# A minibinder for a YbaK/aminoacyl-tRNA synthetase-associated domain

The target is the YbaK/aminoacyl-tRNA synthetase-associated domain-containing protein from Candidatus Lokiarchaeota archaeon.

Target sequence: MIEKTREIMKKLGIKGEIFAHPEIDGIHSETVAKKLGVPLRRIIKCLILKSKRGESIAAVLLGEDKLDINALEIISGCKKLSFASEGLVLEKTGFRVGGIPPFAVIGKMPVFVDKKVLEVSKLIGSGGTRFHGLKFNSKVFNHLDCKICDISKGKE

Starting binder sequence: MSEEVEKAAEELLKNPTPENFKRLGKFFAEYVEKFKNPKSEQERENYKLALEAMGMVMIAALKKL

This is the structural model for those sequences.
Amino acid sequence: MIEKTREIMKKLGIKGEIFAHPEIDGIHSETVAKKLGVPLRRIIKCLILKSKRGESIAAVLLGEDKLDINALEIISGCKKLSFASEGLVLEKTGFRVGGIPPFAVIGKMPVFVDKKVLEVSKLIGSGGTRFHGLKFNSKVFNHLDCKICDISKGKE
Amino acid sequence: MSEEVEKAAEELLKNPTPENFKRLGKFFAEYVEKFKNPKSEQERENYKLALEAMGMVMIAALKKL
Repeated sequence: MIEKTREIMKKLGIKGEIFAHPEIDGIHSETVAKKLGVPLRRIIKCLILKSKRGESIAAVLLGEDKLDINALEIISGCKKLSFASEGLVLEKTGFRVGGIPPFAVIGKMPVFVDKKVLEVSKLIGSGGTRFHGLKFNSKVFNHLDCKICDISKGKE
Repeated sequence: MSEEVEKAAEELLKNPTPENFKRLGKFFAEYVEKFKNPKSEQERENYKLALEAMGMVMIAALKKL
């Protein structure tokens, strides 16, 4: 899984540092940020969704934000999106849920990146396992096959 | 780090029993041997990252006791 992340980084020309951390379910972003000594806003997540027709797409957003599925349906043109099962995620990405590097599926399915992600320069995403992170610069998304858009919900 | 090792680490965090400590500890020992004789510097670094993660999981599991 780490090896696959490094292969994808090389193919896409992405520079970054993989590091180890313990997994903490249910409060992943806040606890990870505290243990790393970094602002919470640096933590991002990669979510895989499927449409009723079986189309798979990816959403990348800040870990502290909620995905606006309705906005994503409009922007992607996909109908009745739901989160992909663990089995489908592994099949389509080669990574487990919670361990998907944010660029893992660039060129393999449509990828939508929330605009807030680019407001943070130094990001932390998955390094390819639930126990590894990846430090990288958000500017890479400006040069990757993805769509930068507004797909997060504000706090209500 | 293999999917089997990830699952053993997750199970130890969820349920810190002597059996689950022993299961992850066996993988740790296997990876120490692999770390000694890597095929490349990148492979050495990958084994090191896996060992670090397993060590952190064991410490975290102990703190839950």

Both the structures and the binding outcomes described here were computed, not measured.

Step 1. The starting sequence is the first working design. The mutation is E3I, in the binder's first helix, where Glu3 lies against the target's Arg96. The change is predicted to stabilize the complex, so E3I joins the working design. Ile3 still touches Arg96 and now also reaches the target's Met1 and Leu90. A greasy side chain probably suits those two nonpolar neighbours better than a charged one.

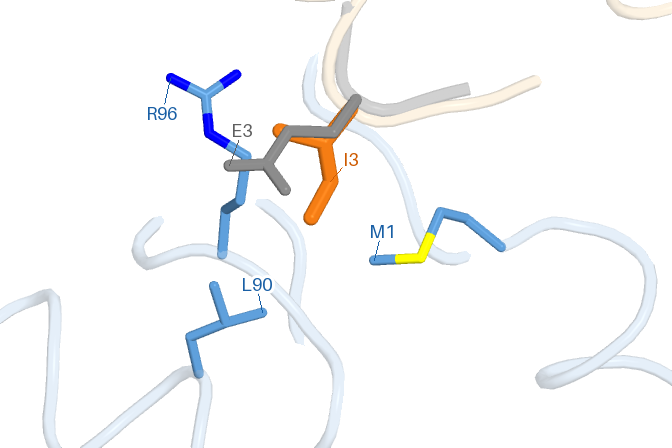
Close-up of E3I with the target's Met1, Leu90 and Arg96; the old side chain is gray, the new one orange and the target's residues blue. Only one of the repeated predictions is pictured each time, with dashes for its possible hydrogen bonds; a bond that most other predictions lack is treated as absent in the text.

Step 2. N46D swaps a neutral polar side chain for an acidic one of similar size in the binder's third helix. Asn46 rests on the target's Glu3 and hydrogen-bonds to its Arg6. Predicted binding is essentially unchanged, and the working design stays as it was. Asp46 forms a salt bridge with Arg6 and touches Ile2, but two contacts elsewhere disappear: binder Met1 against His132, and binder Glu6 with the backbone of Arg130. Those losses may offset the new charge pairing.

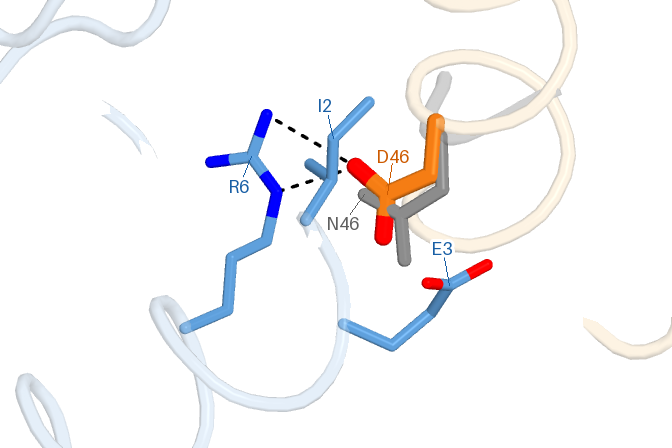
Close-up of N46D with the target's Ile2, Glu3 and Arg6.

Step 3. Three mutations arrive together: M1I, E6R and K7D. In the working design, the binder's Met1 touches the target's Phe131 and His132. Glu6 forms a salt bridge with Arg96, lies against Thr129 and hydrogen-bonds to the backbone of Arg130, while Lys7 lies along Arg96. The combination is predicted to destabilize the complex severely and is dropped. The model finds no binding position it can trust, so there are no new contacts to read. One likely contributor is E6R, which would set a positive charge near Arg96 in place of a negative one.

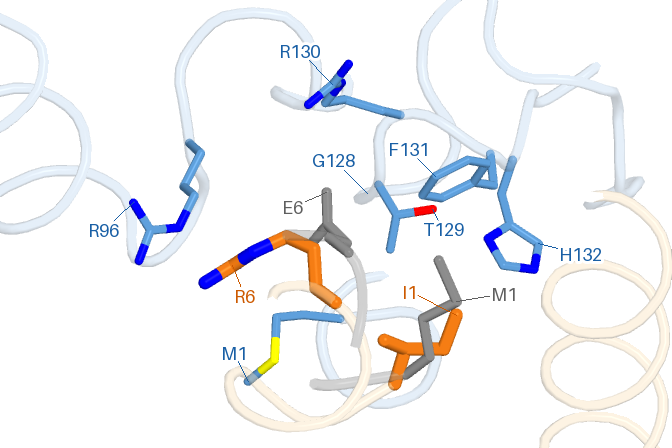
Close-up of M1I and E6R with the target's Met1, Arg96, Gly128, Thr129, Arg130, Phe131 and His132.

Step 4. K7L and Q42E are tried as a pair. Lys7 lies against the target's Arg96, and Gln42, in the third helix, against Arg6. Predicted binding is improved, and both mutations enter the working design. Leu7 makes only slight contact with Arg96, whereas Glu42 stays on Arg6 and gains a salt bridge with Lys10. An acidic side chain plausibly suits this basic patch, and removing a positive charge near Arg96 may help too; the pair was not tested separately.

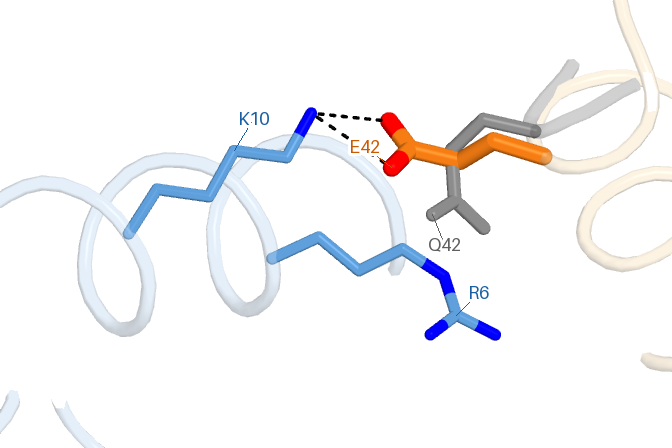
Close-up of Q42E with the target's Arg6 and Lys10.

Step 5. P38A, M58F and A60G change one loop residue and two in the third helix. None of the three original side chains has a lasting contact with the target. The trio is predicted to stabilize the complex, and all three are carried forward. The new residues make no lasting contact either, so the interface does not explain the gain, and nothing shows which mutation matters.

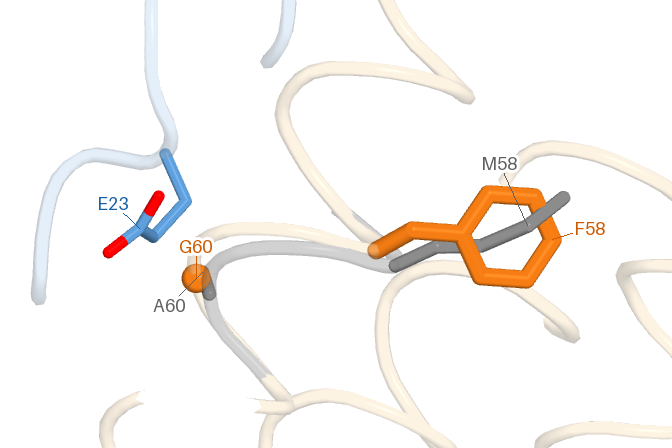
Close-up of M58F and A60G with the target's Glu23.

Step 6. M1W and N46Y both introduce large aromatic side chains. Binder Met1 touches the target's Phe131, and its backbone hydrogen-bonds to the target's Met1 and Glu3. Asn46 lies on Glu3 and hydrogen-bonds to Arg6. Predicted binding is sharply reduced, and the working design is kept. Trp1 gains contacts with Thr129 and His132 but loses the link to Glu3, while Tyr46 touches Ile2 and Glu3 without the hydrogen bond to Arg6. Losing those polar links may outweigh the added aromatic surface, though the two mutations cannot be judged apart.

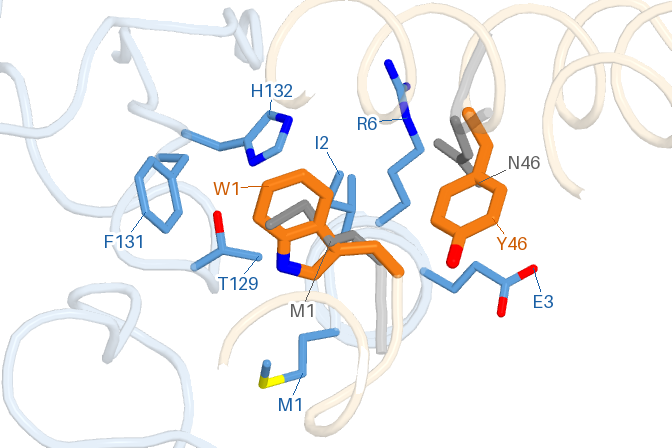
Close-up of M1W and N46Y with the target's Met1, Ile2, Glu3, Arg6, Thr129, Phe131 and His132.

Step 7. M1V, L49Y and A50I are combined. Met1 has the contacts described in the previous step. Leu49, in the third helix, sits among the target's Ile2, Ile18, Phe19 and His132, and its backbone hydrogen-bonds to His132; Ala50 only grazes Ile2 and His132. The complex is predicted to be strongly destabilized, and the trio is set aside. No reliable binding position emerges, so the damage cannot be traced to a contact. Larger side chains at 49 and 50 may simply not fit.

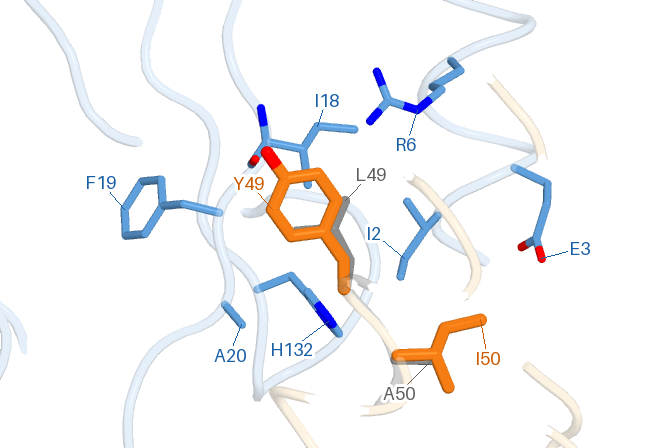
Close-up of L49Y and A50I, laid onto the earlier design's pose, with the target's Ile2, Glu3, Arg6, Ile18, Phe19, Ala20 and His132.

Step 8. M1Y, L7R and G60N come next. Met1 again contributes its backbone hydrogen bonds and its contact with the target's Phe131, Leu7 makes slight contact with Arg96, and Gly60 has no lasting contact. Predicted binding falls steeply, and the working design does not change. Tyr1 gains contacts with Ile2, Thr129 and His132 but loses the hydrogen bond to Glu3, and Asn60 only brushes Pro22. Arg7 places a positive charge close to Arg96, a probable source of repulsion, although the other two mutations may share the blame.

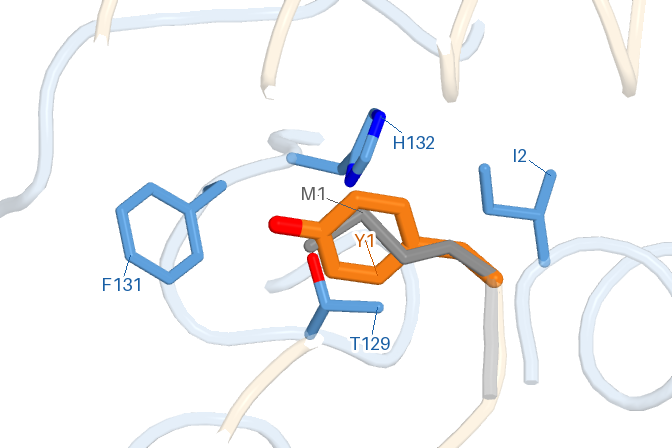
Close-up of M1Y with the target's Ile2, Thr129, Phe131 and His132.

Step 9. E42Q, L49W and G60A are tested together. Glu42 touches the target's Arg6 and pairs with Lys10, Leu49 fills its nonpolar pocket, and Gly60 touches nothing lastingly. The set is predicted to destabilize the complex by a wide margin and is rejected. Gln42 loses the salt bridge with Lys10. Trp49 keeps its backbone hydrogen bond to His132 but no longer touches Phe19 or the side of His132, reaching Arg6 instead. Tryptophan may be too large here, but the lost charge pair could also contribute.

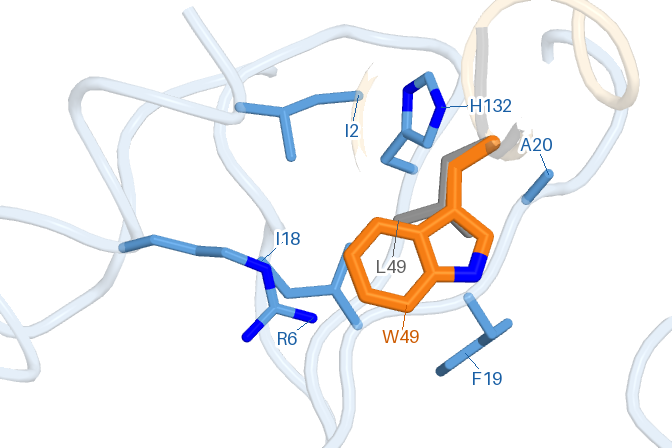
Close-up of L49W with the target's Ile2, Arg6, Ile18, Phe19, Ala20 and His132.

Step 10. L49Y now stands alone, replacing the leucine that touches the target's Ile2, Ile18, Phe19 and His132. Even by itself it is predicted to weaken binding greatly, so Leu49 remains. Tyr49 retains contact with Ile2 and Ile18 and the backbone hydrogen bond, but loses the packing against Phe19 and His132. Binder Glu45 gains a salt bridge with Arg6, evidently without making up the difference. A larger, more polar side chain seems a poor match for this pocket.

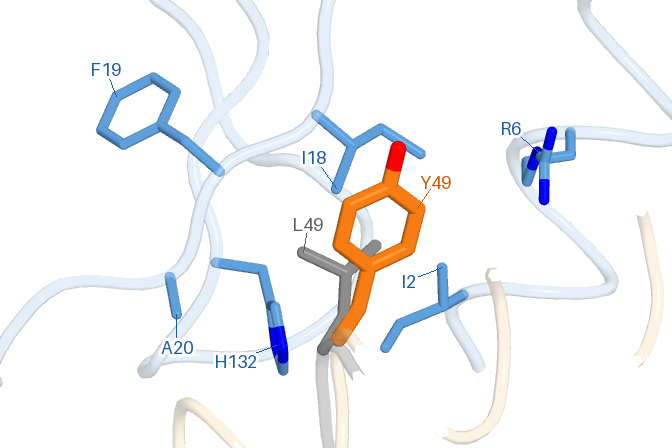
Close-up of L49Y with the target's Ile2, Arg6, Ile18, Phe19, Ala20 and His132.

Step 11. A9N and E10I are neighbours in the first helix. Ala9 touches the target's Phe131; Glu10 does too, and forms salt bridges with Arg96 and Arg130. The pair is predicted to be heavily destabilizing and goes no further. Asn9 still meets Phe131, while Ile10 touches Arg130 and Phe131 but has no charge to offer either arginine. That lost charge pairing is a likely cause, with A9N's share unknown.

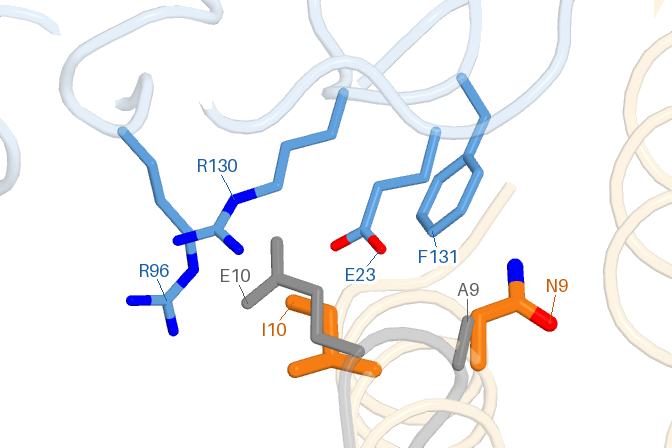
Close-up of A9N and E10I with the target's Glu23, Arg96, Arg130 and Phe131.

Step 12. A9V tests position 9 alone, where Ala9 touches the target's Phe131. Predicted binding is much reduced, and alanine stays. Val9 also touches Phe131, but binder residues Met1 and Glu10 both lose their contact with it. The added bulk may push these neighbours away.

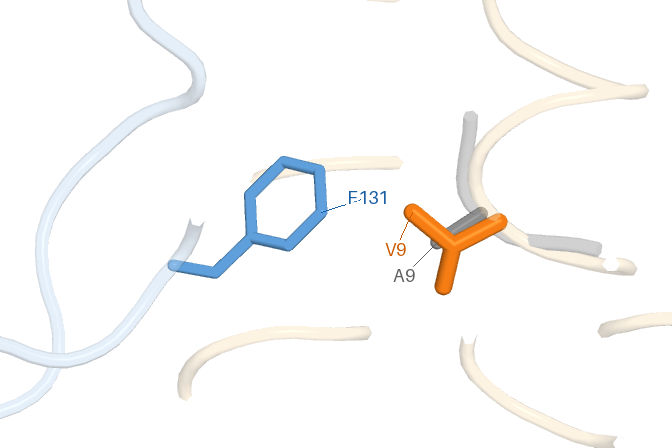
Close-up of A9V with the target's Phe131.

Step 13. L49E puts a negative charge where Leu49 touches the target's Ile2, Ile18, Phe19 and His132. The complex is predicted to be strongly destabilized, and the working design is unaltered. Of the side-chain contacts only Ile18 remains, alongside the backbone hydrogen bond to His132. A charged group is probably costly in such nonpolar surroundings.

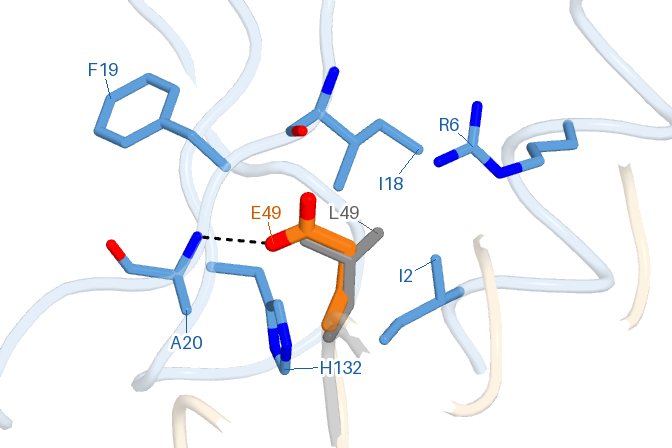
Close-up of L49E with the target's Ile2, Arg6, Ile18, Phe19, Ala20 and His132.

Step 14. L7F and M56E are made together. Leu7 grazes the target's Arg96, and Met56, in the third helix, touches Ala20, His21 and Pro22. Predicted binding is improved, and both mutations are adopted. Phe7 lies more fully against Arg96. Glu56 gives up Ala20 but keeps His21 and Pro22, and its side chain hydrogen-bonds to the backbone of Glu23. Both changes look reasonable, an aromatic ring beside an arginine and a polar group meeting exposed backbone, but their contributions were not separated.

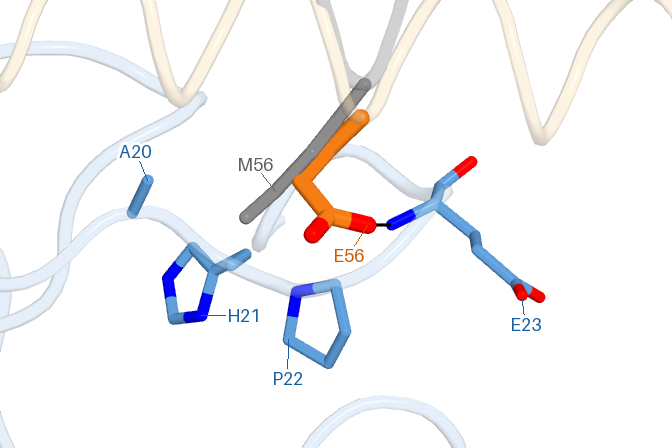
Close-up of M56E with the target's Ala20, His21, Pro22 and Glu23.

Step 15. E45W and E52V replace two acidic residues in the third helix. Glu45 has slight contact with the target's Arg6, and Glu52 with Ala20. Predicted binding drops sharply, and neither is retained. Trp45 gains nothing clear, and Val52 settles against Ala20, while binder residues Glu6, Leu49 and Ala53 each lose a contact. These modest changes do not fully explain so large a drop.

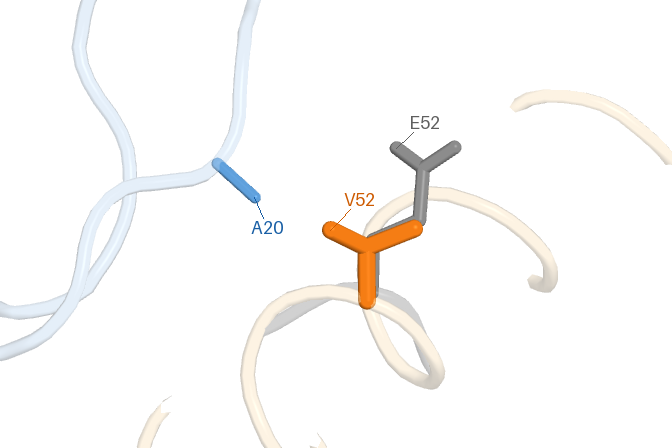
Close-up of E52V with the target's Ala20.

Step 16. A53Y and E56Y add two tyrosines to the third helix. Ala53 touches the target's His132; Glu56 touches His21 and Pro22 and hydrogen-bonds to the backbone of Glu23. The pair is predicted to destabilize the complex severely and is discarded. The model cannot place the binder with confidence, so no new contacts can be described. Tyrosine is far larger than alanine, so crowding at position 53 is one possibility.

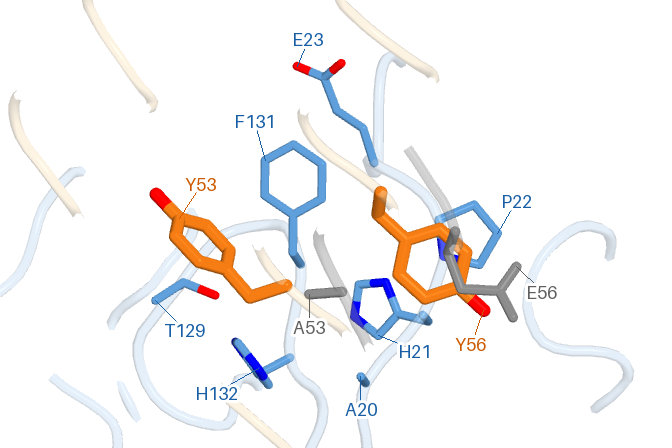
Close-up of A53Y and E56Y with the target's Ala20, His21, Pro22, Glu23, Thr129, Phe131 and His132.

Step 17. N46E revisits the position where Asn46 touches the target's Glu3 and hydrogen-bonds to Arg6. Predicted binding is greatly reduced, and asparagine stays. Glu46 loses the hydrogen bond and brings its negative charge close to Glu3. Repulsion is the likely reason; the shorter Asp46 showed no such clash.

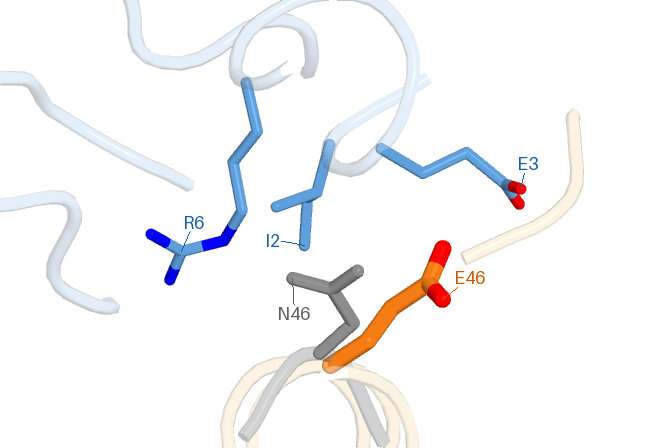
Close-up of N46E with the target's Ile2, Glu3 and Arg6.

The best design is the one reached at step 14, predicted to bind far better than the start. It carries E3I, K7F, P38A, Q42E, M56E, M58F and A60G.

Final binder sequence: MSIEVEFAAEELLKNPTPENFKRLGKFFAEYVEKFKNAKSEEERENYKLALEAMGEVFIGALKKL

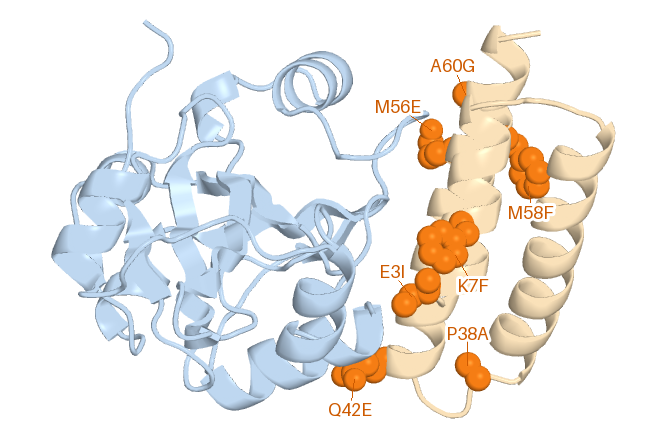
The whole final complex, with the target pale blue, the binder pale orange and the side chains that differ from the start shown as orange spheres.

What this target wants from a binder

The predictions favor a nonpolar side chain at position 3, facing the target's Met1 and Leu90, and leucine at position 49, in the pocket formed by Ile2, Ile18, Phe19 and His132. Tyrosine and glutamate each failed there on their own, and tryptophan failed in company. Position 9, against Phe131, favors small alanine over valine.

Around the target's basic residues, the predictions favor acidic side chains: Glu6 and Glu10 near Arg96 and Arg130, and Glu42 near Lys10. Added positive charge near Arg96 is best avoided, though it was only tried alongside other mutations. Position 46 needs a short polar side chain beside Arg6: asparagine and aspartate score alike, while glutamate comes too close to Glu3.

Other lessons are less certain. Phe7 and Glu56 arrived together, every replacement of Met1 came with other mutations, and the benefit of the changes at 38, 58 and 60 has no explanation in the contacts.